The target is bacterial dihydrofolate reductase.

Target sequence: MIPKLVAVVARSRNGVIGVDNGLPWRLSSDLKRYKARTWGKPMIMGRRTWESIGRPLPGRESVVVTRRHGYEAPGAHVATSLPESLAIARRLASEMGADEIIVAGGEEIYRALLPQTDRIELTEVALDIEGDARFPVLSPEDWEEIARETPPRGEKDDADVTYVTLRRRLKGEAK

Starting minibinder sequence: NDRDRVKDPAARAELVAALNQKAVNSLRTLVNPDNSSDERSAAFAALGLIAAIFADRLGVEIDETYESYERMLEEVRRQ

In silico complex, binder last:
């Protein structure tokens, strides 16, 4: 059985996934949801994302993608190609009893794995912001919204959010 | 929850220092227009994940961490 590849991402109304020249939006509710959504699962991330946090997230296994051979990431698993990252993540998912592999970004990793991504767990942030890092525009012909939830704004959140689940349209597909 | 917490005071201090350094580095990356969009988006994501580690490993409220980020950002911009 092959686990589903699931991208987990927050983006602004105008598609931005990173704020230029400012503090990132504070979405305490989204961070709690992120933990719950990713717990017990392998996560594929780019080297820059790994280096920026420098430590594994509790309860998750990190697969770090880099072209550097011999790169060491204590507490994580290193892949030097996307196919290798998927192979490692699939092995980890089996060992962990997980039915999903998380795509954790950044921008380059979301884009590169999008063709193989089965589902997107999207947090739409009710802001229009300046930024050049963007999540790819998704065609409604290729992607189907299967769930939408607009919770009350968390007391500490900077903006309203809407949680959207998108599934790749699979009509008639037998795999 | 409590089984993921770091209890030893020296280990806590070391983790706080390491995470704060990563946060400052991420803020510098985020505000520098010479960095690529990929570098800035990784820094953006990292700040959220660092806040989650503060909460999970150190019991620090997410809002407290973001208040620290505000102070760090002011300092980064004075450079």
């Amino acid at each position: 059985m092959i686990p589903k590849l699931v991208a987990v991402v927050a983006r602004s109304r105008n598609g931005v996934i990173g704020v230029d020249n400012g503090l990132p939006w504070r979405l305490s509710s989204d961070l709690k949801r992120y933990k719950a959504r990713t717990w017990g699962k392998p996560m594929i991330m780019g080297r820059r994302t790994w280096e920026s946090i420098g430590r594994p997230l509790p309860g998750r296994e990190s697969v770090v993608v880099t072209r550097r051979h011999g790169y060491e990431a204590p507490g994580a698993h290193v892949a030097t190609s996307l196919p290798e990252s998927l192979a490692i993540a699939r092995r980890l998912a089996s060992e962990m009893g997980a039915d999903e592999i998380i795509v954790a970004g950044g921008e380059e990793i979301y884009r590169a794995l999008l063709p193989q991504t089965d589902r997107i767990e999207l947090t739409e942030v009710a802001l229009d912001i300046e930024g050049d890092a963007r999540f790819p525009v998704l065609s409604p012909e290729d992607w189907e919204e299967i769930a939408r939830e607009t919770p009350p704004r968390g007391e500490k959140d900077d903006a309203d959010v809407t949680y959207v689940t998108l599934r790749r349209r699979l009509k008639g597909e037998a795999k | 929850n409590d089984r993921d917490r770091v209890k030893d005071p020296a280990a806590r201090a070391e983790l706080v220092a390491a995470l704060n350094q990563k946060a400052v580095n991420s803020l510098r990356t985020l505000v520098n227009p010479d960095n690529s969009s990929d570098e800035r988006s990784a820094a953006f994501a990292a700040l959220g994940l660092i806040a989650a580690i503060f909460a999970d490993r150190l019991g620090v409220e997410i809002d407290e961490t973001y208040e620290s980020y505000e102070r760090m950002l002011e300092e980064v911009r004075r450079q």

All structures and outcomes described here are computed predictions, and none has been checked by experiment.

The first mutant, Asn32Asp in a binder loop, scores about level with the starting sequence. Neither side chain keeps a stable contact with the target, which probably explains why the added charge matters little. The starting design remains the parent sequence, the best so far and the basis for the next change.

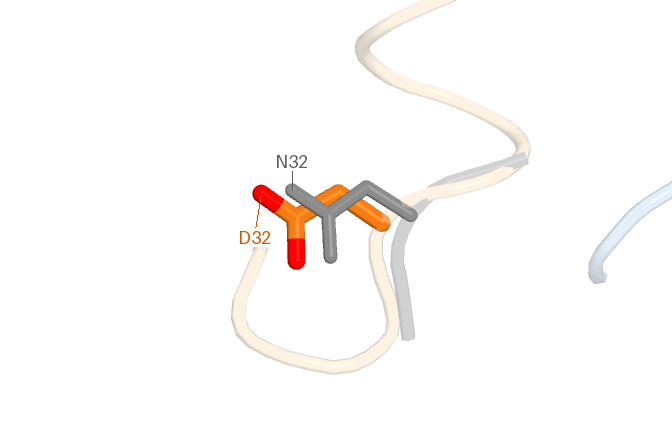
Binder change Asn32Asp, with the old side chain gray and the new one orange; target residues, blue in close-ups, are too distant to appear. Dashes in these pictures mark polar contacts in a single prediction; the text goes by what most predictions agree on, which may be fewer bonds.

Tyr69Ala, in the binder's third helix, is predicted to weaken binding. The tyrosine only grazes target Leu23, yet the alanine mutant cannot be placed reliably on the target. So light a contact does not explain the loss, though the ring may help support the binder's own fold. Tyr69 stays.

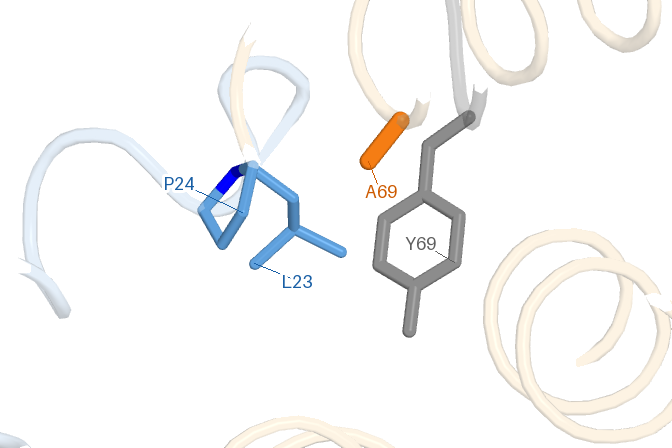
Binder change Tyr69Ala beside target Leu23 and Pro24.

With Leu49Ile in the second helix, predicted affinity falls. The leucine rests against a hydrophobic patch formed by target Tyr34, Ile53 and Leu57, whereas the isoleucine mutant has no dependable binding pose. The two side chains are equal in size, so branching next to the backbone may suit this patch or the helix less well. The parent sequence keeps leucine.

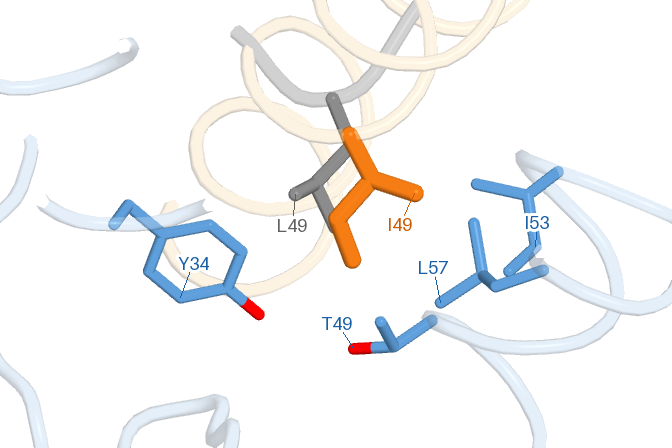
Binder change Leu49Ile among target Tyr34, Thr49, Ile53 and Leu57.

Asp38Glu, early in the second helix, is computed to be unfavorable. The aspartate forms a salt bridge with target Arg48 and a hydrogen bond to the backbone of target Glu108, despite the nearby negative charges of Glu107 and Glu108. With glutamate, the binder's placement becomes uncertain. The longer side chain plausibly overshoots this polar site, and the change is dropped.

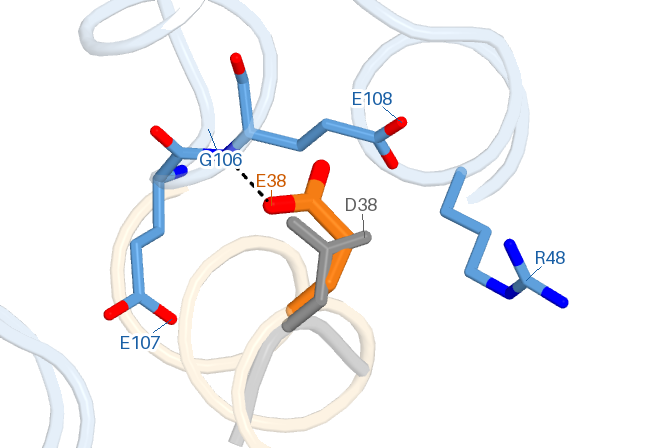
Binder change Asp38Glu with target Arg48, Gly106, Glu107 and Glu108.

The Asp4Tyr mutant, altered in the binder's N-terminal loop, scores above the parent sequence. Aspartate only brushes target Trp39 and Pro58, while tyrosine lies against both and reaches Gly59. An aromatic ring offers tryptophan and proline a broad, largely nonpolar face, which likely accounts for the gain. Tyr4 is carried forward.

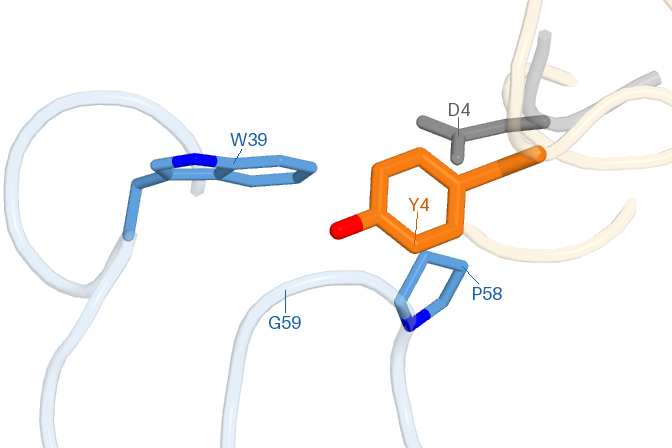
Binder change Asp4Tyr near target Trp39, Pro58 and Gly59.

Leu49Phe, in the second helix, is inferior by the score to this new parent sequence. Phenylalanine keeps the contacts with target Tyr34, Ile53 and Leu57 and adds Met43 and Thr49. Elsewhere, however, binder Tyr4 loses target Gly59, binder Phe44 loses target Ile17, and the backbone hydrogen bond between binder Leu30 and target Asn21 disappears. The larger ring seems to fit only by shifting the rest of the binder, and it is not kept.

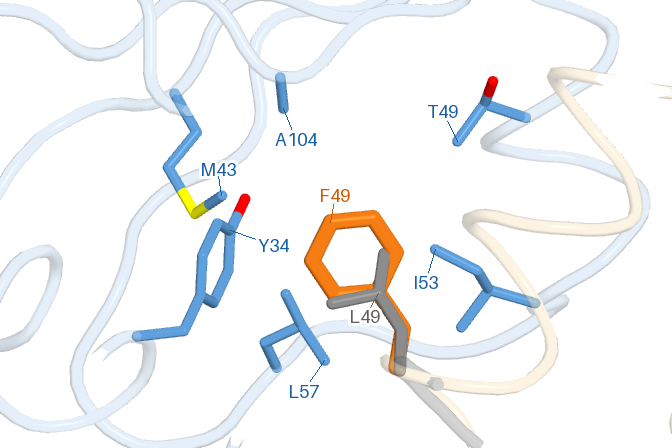
Binder change Leu49Phe among target Tyr34, Met43, Thr49, Ile53 and Leu57.

Leu15Asp, in the first helix, makes predicted affinity fall sharply. Leucine leans on target Arg55, and the aspartate mutant yields no trustworthy model of the complex. An acid might look like a natural partner for arginine, but this contact probably depends on nonpolar surface, and aspartate is also a poor helix former. Leu15 is retained.

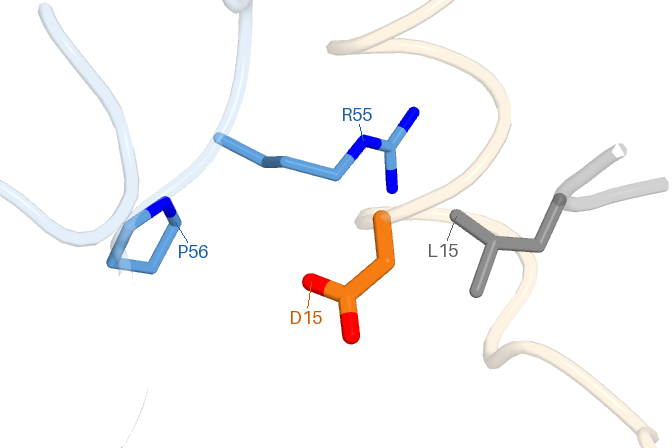
Binder change Leu15Asp, overlaid on the parent sequence's pose, with target Arg55 and Pro56.

Ala52Leu, in the second helix, is predicted to strengthen binding greatly. Alanine makes no lasting contact, whereas leucine reaches target Leu31, Tyr34 and Lys35, apparently filling a vacant nonpolar space next to binder Leu49. Other contacts rearrange too. Binder Ser41 gains target Glu107, Leu30 trades its hydrogen bond to target Asn21 for contact with Gly22, Arg40 trades its salt bridge with target Asp20 for a hydrogen bond to the Val19 backbone, and Phe44 loses target Ile17. This mutant becomes the parent sequence.

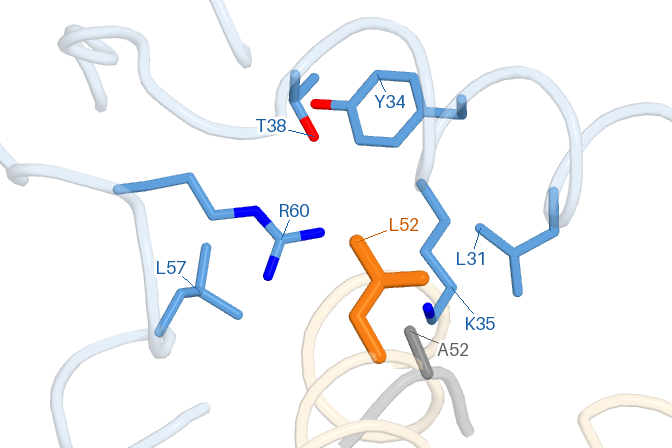
Binder change Ala52Leu with target Leu31, Tyr34, Lys35, Thr38, Leu57 and Arg60.

Back in the N-terminal loop, Tyr4Arg scores far below the parent sequence. Arginine still meets target Trp39 but gives up Pro58. Binder Ala55 also loses contact with target Lys35, and binder Asp63 its salt bridge with target Lys32. Like the aspartate before it, this charged side chain appears to cover the patch less well than a ring does, so Tyr4 stays.

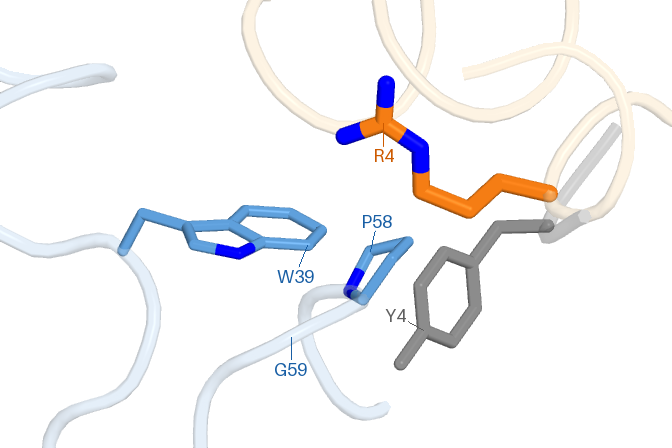
Binder change Tyr4Arg near target Trp39, Pro58 and Gly59.

Ile62Glu, in the third helix, lowers predicted affinity. Isoleucine sits against target Ser28, Leu31 and Lys32. Glutamate keeps Ser28 and Leu31 but loses the lysine, forming no salt bridge despite its opposite charge. The links from binder Ala55 to target Lys35 and from binder Asp63 to target Lys32 vanish here as well. The site seems to prefer nonpolar bulk, and the change is set aside.

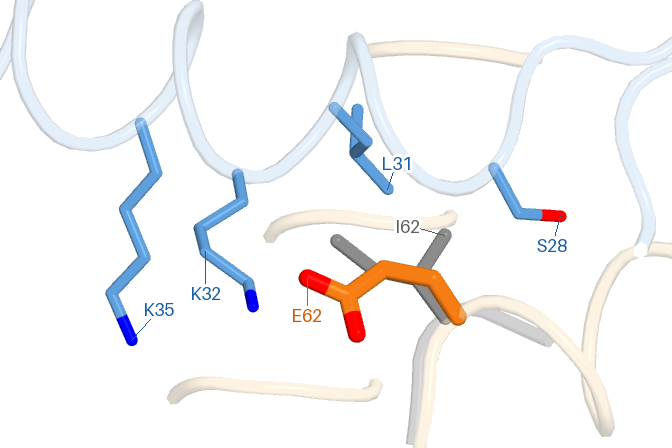
Binder change Ile62Glu beside target Ser28, Leu31, Lys32 and Lys35.

The Ala45Ile mutant, changed midway along the second helix, is superior by the score. Alanine lies just within reach of target Thr49 and Ala104, while isoleucine settles against Gly105. Glycine leaves its backbone open to close approach, and the larger side chain probably fills the gap above it. Binder Arg40 loses its hydrogen bond to target Val19, and binder Ala55 its contact with target Lys35, but Ile45 joins the parent sequence.

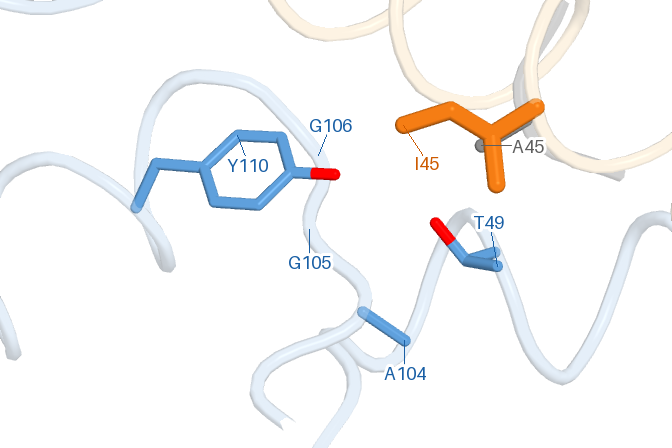
Binder change Ala45Ile with target Thr49, Ala104, Gly105, Gly106 and Tyr110.

Gly48Gln, a turn further along the same helix, leaves predicted affinity essentially unchanged. Both residues only skim target Leu31, although binder Phe44 picks up a contact with target Gly18. There appears to be room for a side chain here, but little for glutamine to engage. The parent sequence keeps glycine.

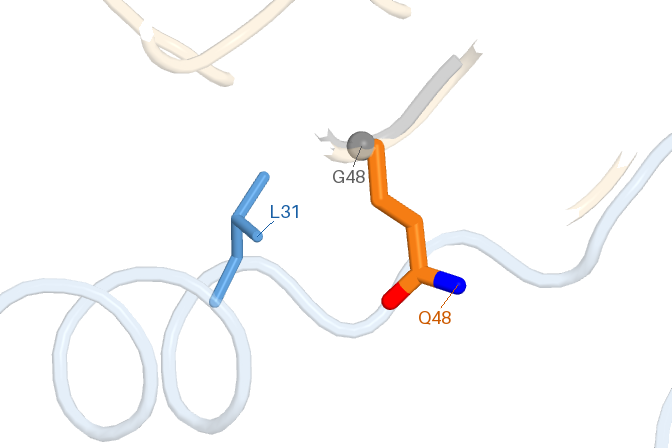
Binder change Gly48Gln beside target Leu31.

Ala42Trp, also in the second helix, is computed to be strongly unfavorable. Tryptophan touches target Arg48 and Thr49, as alanine does, and finds no new partner. Meanwhile binder Glu39 no longer lies closely against target Arg48, and binder Asp63 loses both its salt bridge and its backbone hydrogen bond with target Arg26. The bulky ring likely wedges the two surfaces apart, and Ala42 stays.

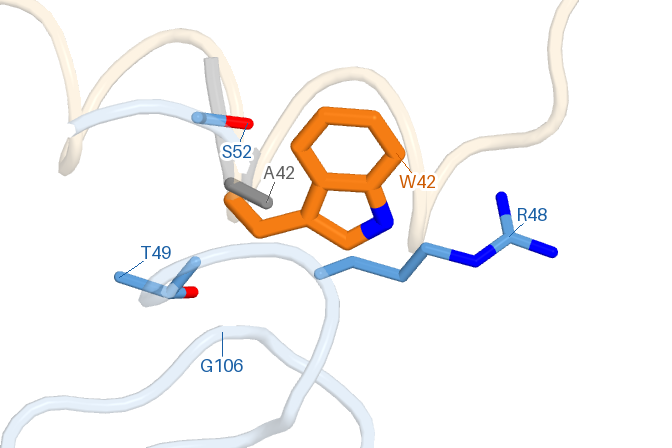
Binder change Ala42Trp with target Arg48, Thr49, Ser52 and Gly106.

Glu39Asn, near the start of that helix, scores on a par with the parent sequence. Asparagine remains against target Arg48, with a hydrogen bond replacing the salt bridge. Binder Asp38 loses its own salt bridge to that arginine but gains a hydrogen bond to the backbone of target Glu107, and binder Tyr4 regains target Gly59. These exchanges may roughly cancel, and the change is not adopted.

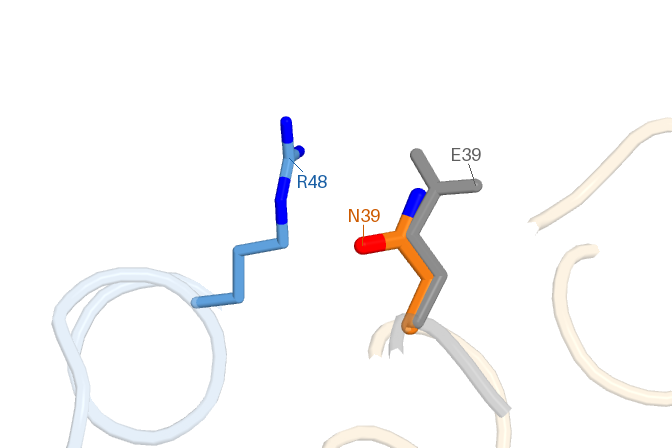
Binder change Glu39Asn beside target Arg48.

Leu49His, in the second helix, is predicted to weaken binding. Histidine preserves the contacts with target Tyr34, Ile53 and Leu57 and adds a hydrogen bond to Tyr34. Binder Ile45 and Ala46 gain target Thr49 and Ile53, respectively, while binder Lys22 loses target Ser52 and binder Asp63 its backbone hydrogen bond to target Arg26. The new bond may not repay the cost of burying a polar ring. Taken with the isoleucine and phenylalanine mutants, this suggests a site matched to leucine in both shape and hydrophobicity, and Leu49 remains.

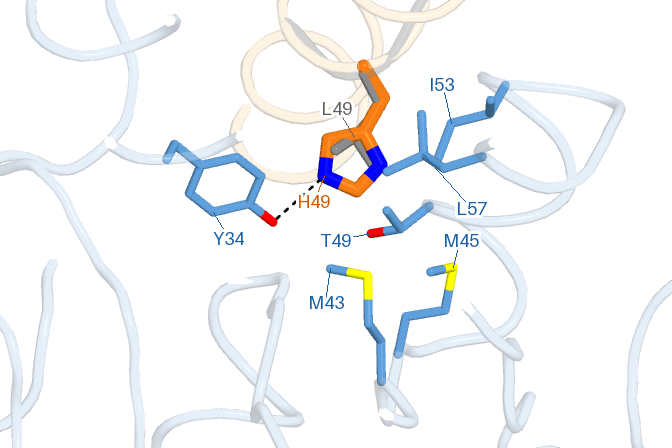
Binder change Leu49His among target Tyr34, Met43, Met45, Thr49, Ile53 and Leu57.

The best design overall combines Asp4Tyr, Ala45Ile and Ala52Leu. It scores far above the starting sequence, and its interface is predicted with confidence.

Final sequence: NDRYRVKDPAARAELVAALNQKAVNSLRTLVNPDNSSDERSAAFIALGLIALIFADRLGVEIDETYESYERMLEEVRRQ

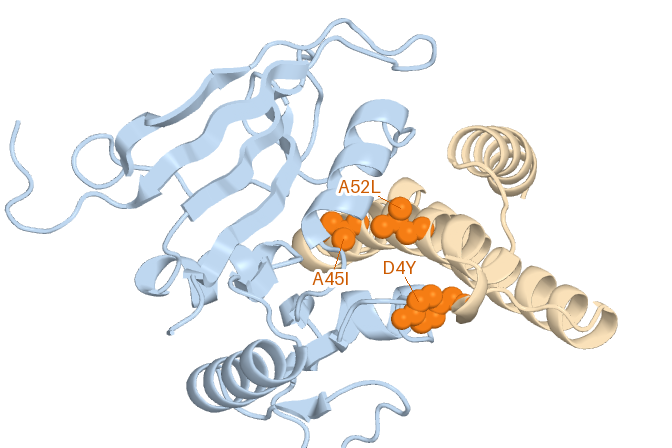
The final complex, with the target pale blue, the binder pale orange and binder Tyr4, Ile45 and Leu52 as orange spheres.

Against this target, the predictions favor a second helix whose nonpolar side chains are sized to each site. Binder position 52 benefits greatly from leucine against target Leu31, Tyr34 and Lys35. Position 49 prefers leucine against target Tyr34, Ile53 and Leu57, position 45 isoleucine over target Gly105, and position 42 a small residue beside target Arg48 and Thr49. Outside that helix, the models favor an aromatic ring at position 4 for target Trp39 and Pro58, leucine at 15 for target Arg55, and isoleucine at 62 near target Leu31. They also favor keeping binder Tyr69, for reasons the contacts leave open.

Among the polar positions, the short acid at binder position 38 is preferred for target Arg48 and the Glu108 backbone. The final model also has salt bridges from binder Asp56 to target Lys35 and Arg60, and from binder Asp63, Glu67 and Glu70 to target Arg26, though no mutant tests them directly. Binder positions 32, 39 and 48 tolerate the changes tried without gaining from them. The predictions argue against charge at positions 4, 15 and 62, a bulky ring at 42, and rings or branching next to the backbone at 49, even where the substitute adds local contacts.